# A nanobody against the strands and loops of MhqA

The nanobody covers a mixed surface on the putative ring-cleaving dioxygenase MhqA. Strands bearing aromatic side chains run through the site, loops around them present both acidic and basic residues, and parts of helices form the rim. The structures and binding effects described here are all computational predictions, with no experimental measurement behind them.

Target sequence: MNDLANHPVKLGGVHHAAYRCRDAKETVEWYQRVLGMDYTSAFSEDHVPSTGEYDPYMHVFLDAGNGNILAFFELPNQKDMGRDENTPKWVQHLAFRVASEEELLAAKEHVEGLGIDVLGPTHHGIFKSIYFFDPNGHRVELAADIGTDEQYAELKRVAMPMLDEWSETKKAPRHADWLHEIARKEHNL

Starting nanobody: QVQLQESGGGLVQAGGSLRLSCAASEHSVIFPVVGWFRQAPGKEREFVAAIYLSVNRTYYADSVKGRFTISRDNAKRTQYLQMSSLKPEDTAVYYCAASEVLYDVDKLSEADYWGQGTQVTVSS

Backbone model:
């Protein structure tokens, strides 16, 4: 029986998430300009320690708010960036929280004003989102929570039944259908 | 389903100008890159111009640099190709393209969305 309160691994949060970029300077400047992230540090080496091969990298770090860090590697001697062609284009993305719907709409106006194609706002039942691409082809989401405490508590209560039934059937469980009804009813923004 | 539709083609004298437009039928997907290709009779389709929207960066085929300008009106989801100093060699069917995938310029021919094409004929 697992007791998470007594688990020997004690996490303090997400230190960083790291992705590849096509150009480190372009990426840093883009996130500074578009999302207001503070560029905080960089590390670089010319040689792979385990093999000694010349394979330089630049590793840059950006403050994404509330102690969260977004990081990138540029790898100029590696093959060009690709994507997982076995995964639909809408699946893999980075999502950042914004404080309100009003801030989400203000962010949309700002990003579109920079010439960037933006999809949304999209209603997800308990949050709303906008989506766009960074210069590396990473899908970026901004999300504003709109759900009530009761809605989040119900999602928590049914989360394991949802997972158990999915694992057995690979068909959509119906324990949270009310969420989809809310999203459908809010189709115009 | 998103569909692209070109307009603005026609007959023009050498040295003249023409502006092509390409509109998307709806806003259900995001395009990180949009562009223009052309195909002359008996030749393969060739790249003309592209704009990478996240960075507002443009690329042009060498044969059109300095004469053609690509632009985008995101509110209308419309890209434009302004063609100036037209030559008979520019005679072709012009296709607009858009991709949900961020392809490099040399692979943009693999884009997911294409228009039907619009004829441009440059007389001498």
């Amino acid at each position: 029986m697992n007791d998470l309160a007594n688990h020997p691994v004690k996490l303090g949060g997400v230190h960083h998430a790291a992705y590849r970029c096509r150009d480190a300077k372009e990426t840093v400047e883009w996130y500074q300009r578009v999302l207001g992230m503070d560029y905080t540090s960089a590390f670089s080496e010319d040689h792979v320690p385990s093999t000694g091969e010349y394979d330089p990298y630049m590793h840059v770090f950006l403050d994404a708010g509330n102690g969260n860090i977004l990081a990138f590697f540029e790898l100029p001697n590696q093959k060009d960036m690709g994507r997982d062609e076995n995964t639909p284009k809408w699946v893999q993305h980075l999502a950042f929280r914004v404080a309100s719907e009003e801030e989400l709409l203000a962010a949309k106006e700002h990003v579109e004003g920079l010439g960037i194609d933006v999809l949304g706002p999209t209603h997800h039942g308990i949050f709303k989102s906008i989506y766009f691409f960074d210069p590396n082809g990473h899908r970026v989401e901004l999300a504003a929570d709109i759900g009530t405490d009761e809605q989040y508590a119900e999602l928590k209560r049914v989360a394991m039944p949802m997972l158990d039934e999915w694992s057995e059937t690979k068909k959509a469980p119906r324990h949270a259908d009310w969420l989809h009804e809310i999203a459908r009813k809010e189709h115009n923004l | 389903q998103v569909q692209l539709q070109e307009s603005g083609g026609g007959l023009v004298q050498a040295g003249g100008s023409l502006r092509l437009s390409c509109a998307a039928s709806e806003h259900s997907v995001i395009f990180p890159v949009v562009g223009w290709f052309r195909q002359a009779p008996g030749k393969e389709r060739e790249f003309v111009a592209a704009i990478y929207l996240s960075v507002n960066r443009t690329y042009y085929a060498d044969s059109v640099k300095g004469r053609f300008t690509i632009s985008r009106d995101n509110a209308k989801r419309t890209q434009y190709l302004q063609m100036s100093s037209l030559k008979p060699e520019d005679t072709a069917v012009y296709y607009c393209a858009a991709s949900e995938v961020l392809y490099d310029v040399d692979k943009l021919s693999e884009a997911d969305y294409w228009g039907q094409g619009t004829q441009v004929t440059v007389s001498s």

Residues are numbered sequentially along each chain, without an antibody numbering scheme. In the starting model, the binder's CDR1 lies across target D117, L119 and the strand from Y131 to F133. CDR2 meets target E26, W30 and P135, while CDR3 reaches toward target R22, R83 and K89. All mutations are in the binder, and each round is built on and compared with the current lead, which at first is the starting design.

## CDR1 and CDR3

Round 1. The S28E substitution reduces predicted affinity for the target. Binder S28 only grazes target L119, and with glutamate there the complex can no longer be modelled reliably. A carboxylate may be unwelcome beside a leucine and close to the acidic target D117, although there is no dependable structure to check that against. The starting design stays the lead.

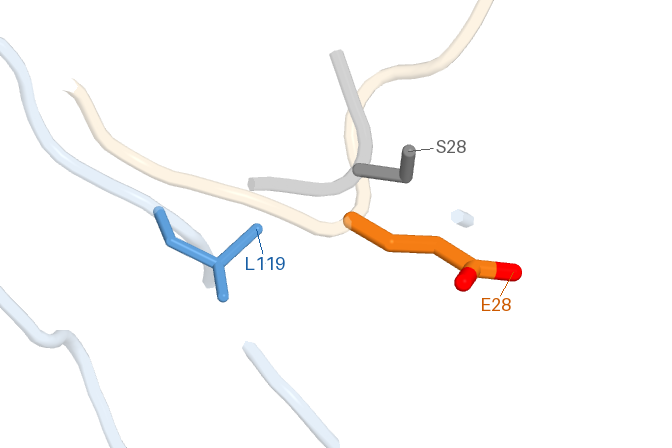
S28E beside target L119, with the old side chain in gray, the new one in orange and target residues in blue. The close-ups each come from a single predicted structure, whose polar contacts are dashed; the text follows the consensus of the predictions, so the two can differ.

Round 2. Scoring H27N+F31K+E100W+L102F suggests much poorer binding. In the lead, binder H27 hydrogen-bonds to target D117 and rests on L119, and the backbone of binder F31 also bonds to D117. In CDR3, E100 lies against target K89, while L102 makes a backbone hydrogen bond to target R22 and touches N136 and G137. The variant has no trustworthy placement on the target. With two loops altered together, no single mutation can be blamed, and all four are dropped.

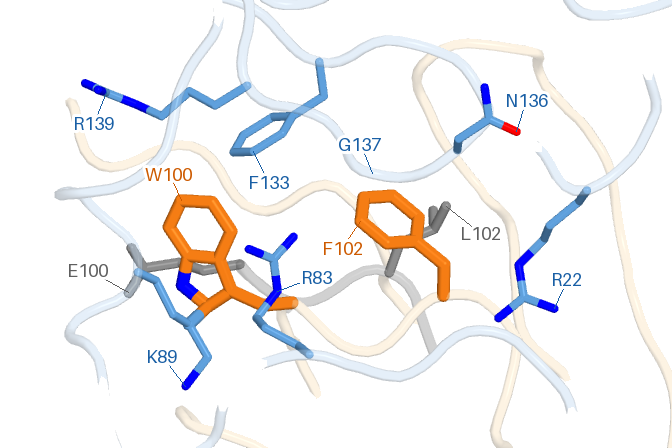
L102F and E100W, shown with target R22, R83, K89, F133, N136, G137 and R139.

## CDR2 between R22 and the D117 loop

Round 3. Under Y52E, the computed affinity moves upward. Binder Y52 has no persistent partner on the target, whereas E52 forms a salt bridge with target R22. That pairing is the likely source of the gain, since it gives an unused position a charge complementary to its neighbour.

The surroundings adjust as well. Binder D104 gives up its own salt bridge to R22, and binder R57 now sits near that like-charged arginine. Binder S54 loses its hydrogen bond to the target F133 backbone, and framework N74 trades the backbone of target G115 for those of E112 and I116. Y52E is carried forward as the current lead.

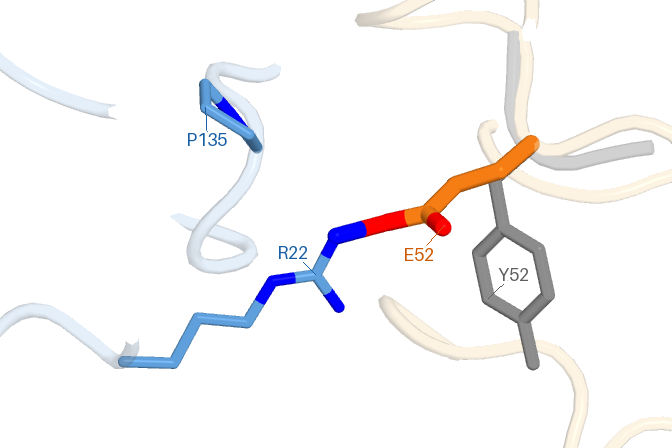
Y52E, shown with target R22 and P135.

Round 4. The L53H+R57E change badly hurts predicted binding. In the lead, binder L53 lightly brushes target G115, I116 and D117, and binder R57 forms a salt bridge with target E26. The variant's binding mode is uncertain. Reversing the charge at 57 might seem a way to relieve the repulsion from target R22, but it would also turn the pairing with E26 into an acid facing an acid. That is a plausible cause, though the histidine may contribute, and neither mutation is kept.

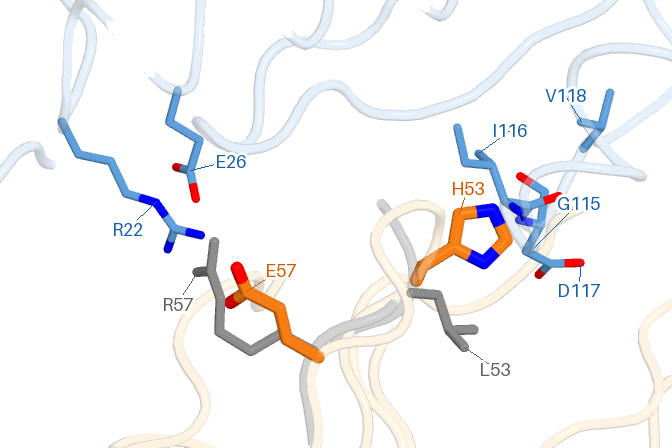
L53H and R57E, with the variant laid onto the earlier design's pose near target R22, E26 and G115 to V118.

Round 5. The L53G substitution lowers predicted affinity. Glycine still skims target G115 and I116, but no longer D117. Binder S54 gains hydrogen bonds to the backbone of target F133 and D134, yet binder F31 loses its bond to D117, and binder N74 loses both its bond to E112 and its contact with G115. I read this as the leucine helping to seat the neighbouring loops, even though it makes little direct contact. L53 stays.

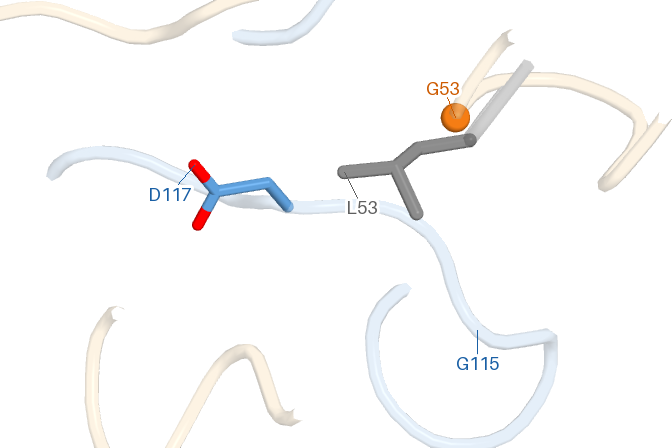
L53G, shown with target G115 and D117.

## CDR1 and CDR2 around F133

Round 6. Scoring P32I suggests better binding. Proline and isoleucine both lie against target F133, so the partner is unchanged, but a branched aliphatic side chain probably covers the aromatic ring better. CDR2 also settles in, with binder S54 gaining contact with target P135 and binder V55 with target E26. P32I joins Y52E in the current lead.

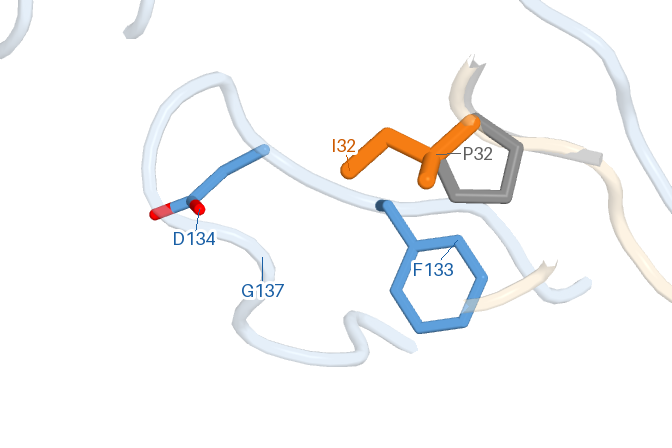
P32I, shown with target F133, D134 and G137.

Round 7. Under I30H+F31N, modelled affinity falls sharply. Binder I30 normally nestles among target D117, L119, Y131, F132 and F133, while the F31 backbone holds D117. With both hydrophobic residues made polar, no convincing complex emerges. Putting histidine into that largely nonpolar patch is probably costly, but this round cannot separate its effect from that of the asparagine. The lead is unchanged.

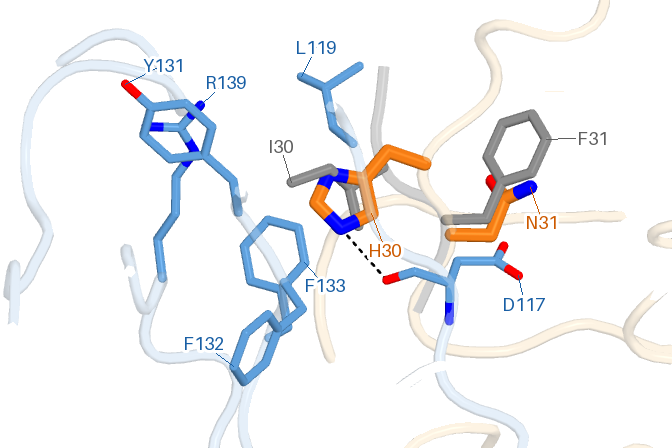
I30H and F31N, shown with target D117, L119, Y131, F132, F133 and R139.

Round 8. The H27F+V29P+V55A+E100D change is predicted to hurt binding severely. In the current lead, binder H27 bonds to the backbone of target V118 and leans on L119, whereas F27 has no lasting contact. Shortening binder V55 to alanine leaves only a faint touch on target E26 and P135. Binder P29 grazes target D117 much as the valine does, and binder D100 keeps the salt bridge that E100 now makes with target K89, adding a contact with F133.

Elsewhere, binder S54 shifts from target P135 to D134, and binder N74 from the I116 backbone to that of G115. The losses at 27 and 55 are the visible suspects, but neither is tested alone. The set is discarded.

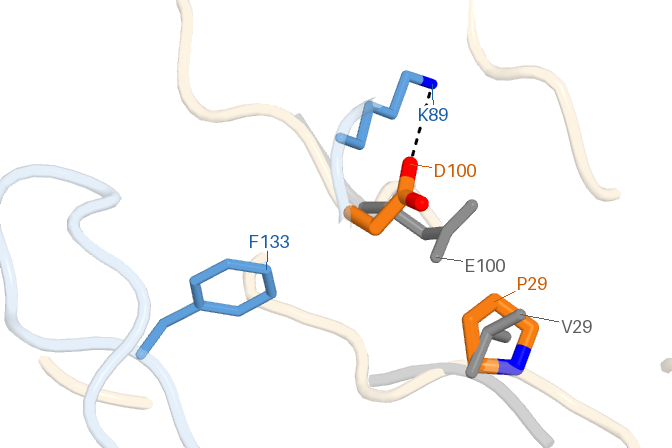
E100D and V29P, shown with target K89 and F133.

Round 9. The F31P+I32P substitutions greatly reduce predicted affinity. The lead's F31 backbone bond to target D117 and its I32 contact with target F133 cannot be followed into the variant, whose position is poorly defined. Proline has no amide hydrogen to donate, and two in a row would tightly constrain CDR1. The pair also undoes the gain of round 6, so the loss cannot be assigned to position 31 alone. F31 and I32 remain.

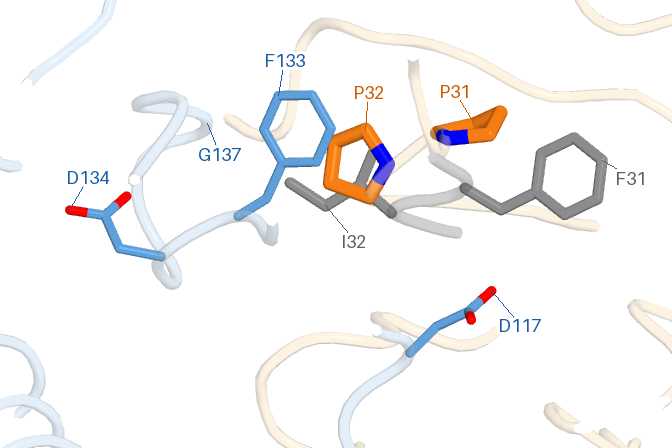
I32P and F31P, shown with target D117, F133, D134 and G137.

Round 10. Scoring I30S suggests far poorer binding. Serine keeps the contact with target D117 but loses L119, Y131, F132 and F133, and a new contact between binder S54 and target D134 does not make up for that. This single mutation supports the suspicion from round 7: position 30 appears to need a hydrophobic side chain large enough to reach across the patch. I30 is retained.

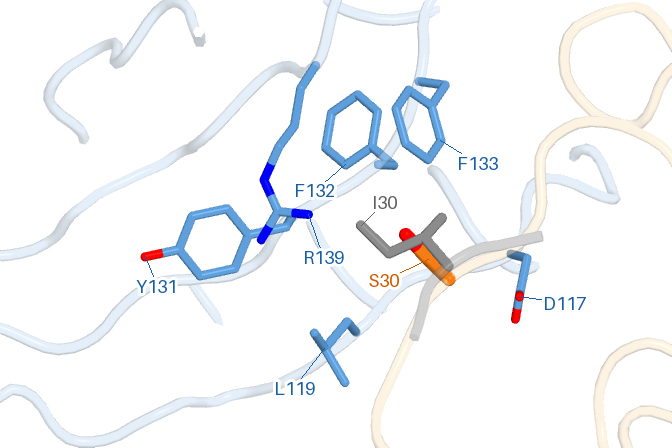
I30S, shown with target D117, L119, Y131, F132, F133 and R139.

Round 11. Under S54P, the computed affinity drops steeply. Binder S54 hydrogen-bonds through its backbone to target W30 and sits against P135, while the proline variant finds no reliable arrangement on the target. The ring probably distorts this part of CDR2 or crowds a close approach between the chains. The lead keeps its serine.

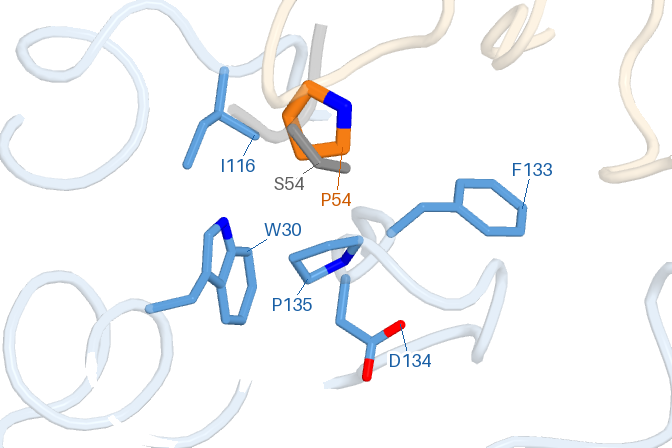
S54P, shown with target W30, I116, F133, D134 and P135.

## CDR3 and the flanks of CDR1

Round 12. The K107E+E110L change helps predicted binding. Neither CDR3 position makes a steady contact with the target before or after, so the contacts do not explain the gain. An effect on loop shape is possible, as is a longer-range benefit from making CDR3 more negative near target R83 and K89. Both mutations enter the current lead, with their separate contributions unknown.

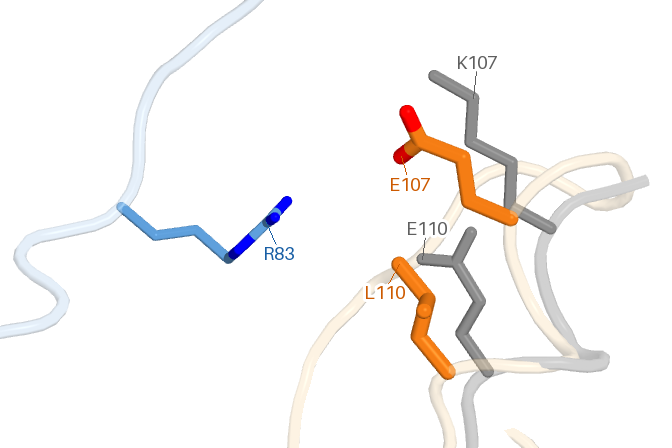
K107E and E110L, shown with target R83.

Round 13. The I32A substitution reduces modelled affinity. Alanine still touches target F133, but binder S54 loses the contact with target P135 that arrived with the isoleucine. Since isoleucine outperforms both proline and alanine here, its bulk and shape seem to matter, perhaps by also setting how CDR2 meets the target. I32 stays.

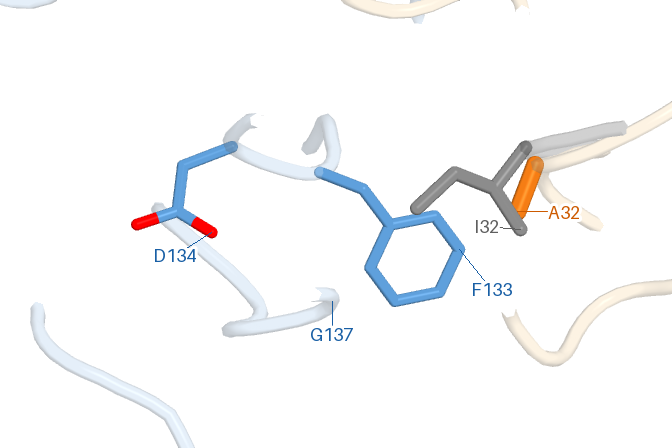
I32A, shown with target F133, D134 and G137.

Round 14. Scoring S28T+V33Q+V101T+L108F suggests better binding. Binder V101 lies against target R83 and K89; threonine, of nearly the same shape, keeps the R83 contact and hydrogen-bonds to K89. Binder T28 skims target L119 as the serine does, and binder positions 33 and 108 stay out of regular contact. A hydroxyl suits this basic surface and is the most visible explanation, but T101 is never isolated, so the credit belongs to the group. All four are carried forward.

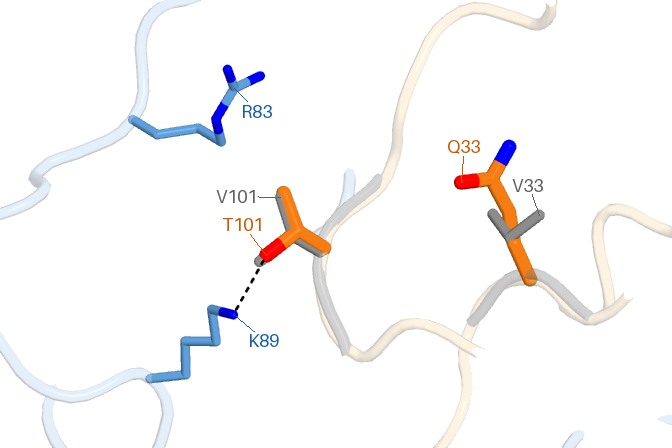
V101T and V33Q, shown with target R83 and K89.

Round 15. Under L102T, predicted affinity moves downward. Binder L102 now rests against target R22, whereas threonine only brushes R22 and P135. An arginine has a long aliphatic stem that a leucine can cover, and the shorter, more polar threonine probably does this less well. L102 is kept.

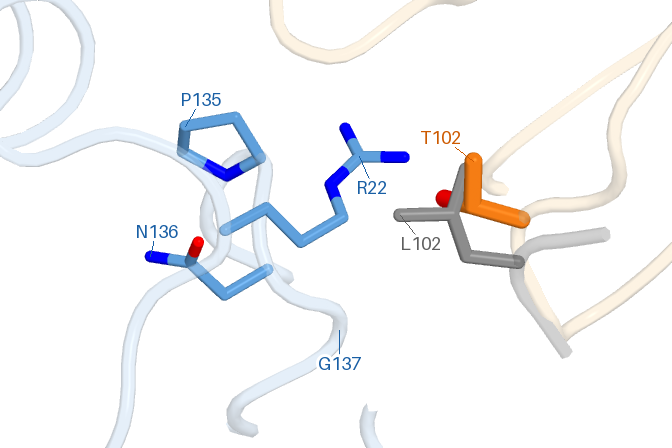
L102T, shown with target R22, P135, N136 and G137.

Round 16. The F31Y change hurts computed binding. The backbone hydrogen bond to target D117 survives, and nothing in the contacts accounts for the loss. The added hydroxyl may be awkward to accommodate within the binder, but that is conjecture. The lead retains F31.

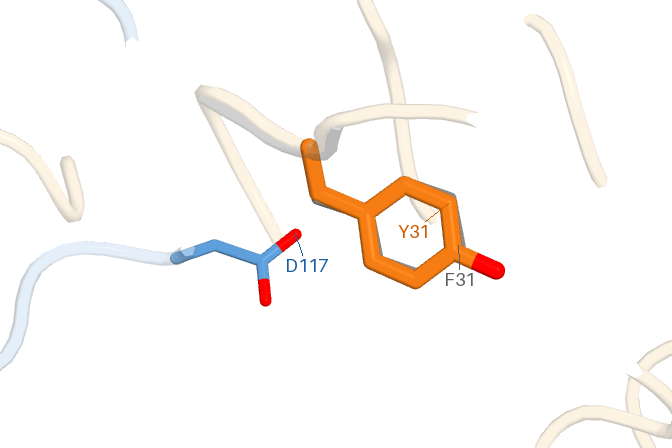
F31Y, shown with target D117.

## The assembled interface

The best design is the lead from round 14, carrying S28T+P32I+V33Q+Y52E+V101T+K107E+L108F+E110L. It is predicted to bind far better than the starting nanobody, and its interface is modelled with confidence.

Final nanobody: QVQLQESGGGLVQAGGSLRLSCAASEHTVIFIQVGWFRQAPGKEREFVAAIELSVNRTYYADSVKGRFTISRDNAKRTQYLQMSSLKPEDTAVYYCAASETLYDVDEFSLADYWGQGTQVTVSS

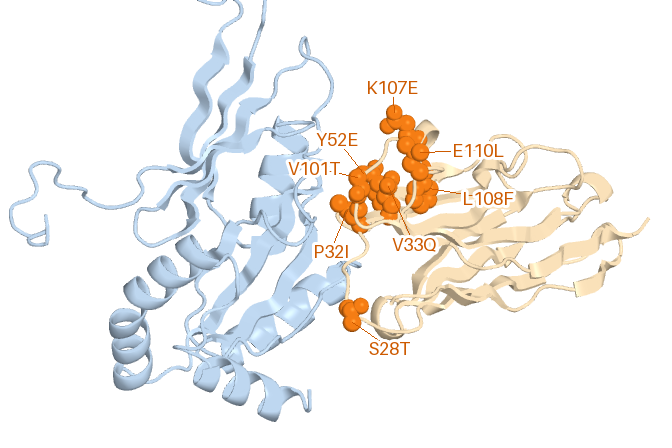
The whole final complex, with the target in pale blue, the binder in pale orange and the side chains that differ from the start as orange spheres.

## What this surface asks of a binder

The predictions favor a hydrophobic centre supplied by CDR1. Binder I30 spans target L119 and Y131 to F133, and I32 adds a branched side chain against F133. Phenylalanine is preferred at 31, where the backbone bonds to target D117, and the final model keeps H27 bonded to the target V118 backbone. In CDR2, the predictions favor leucine over glycine at 53 and serine over proline at 54, beside target W30 and P135.

Around that centre, the favored design matches the target's charges locally. Target R22 takes an acid at binder 52 and a leucine at 102, and target E26 pairs with binder R57. Target D117 is met by framework R72 and R77, while target K89 is met by binder D112 and the hydroxyl of T101, though most of these pairings are not tested individually.

The predictions argue against small or polar replacements for I30, shrinking I32, L53 or L102, tyrosine at 31, glutamate at 28 and proline at 54. Proline at 31 and an acid at 57 also look best avoided, although each is seen only alongside another mutation.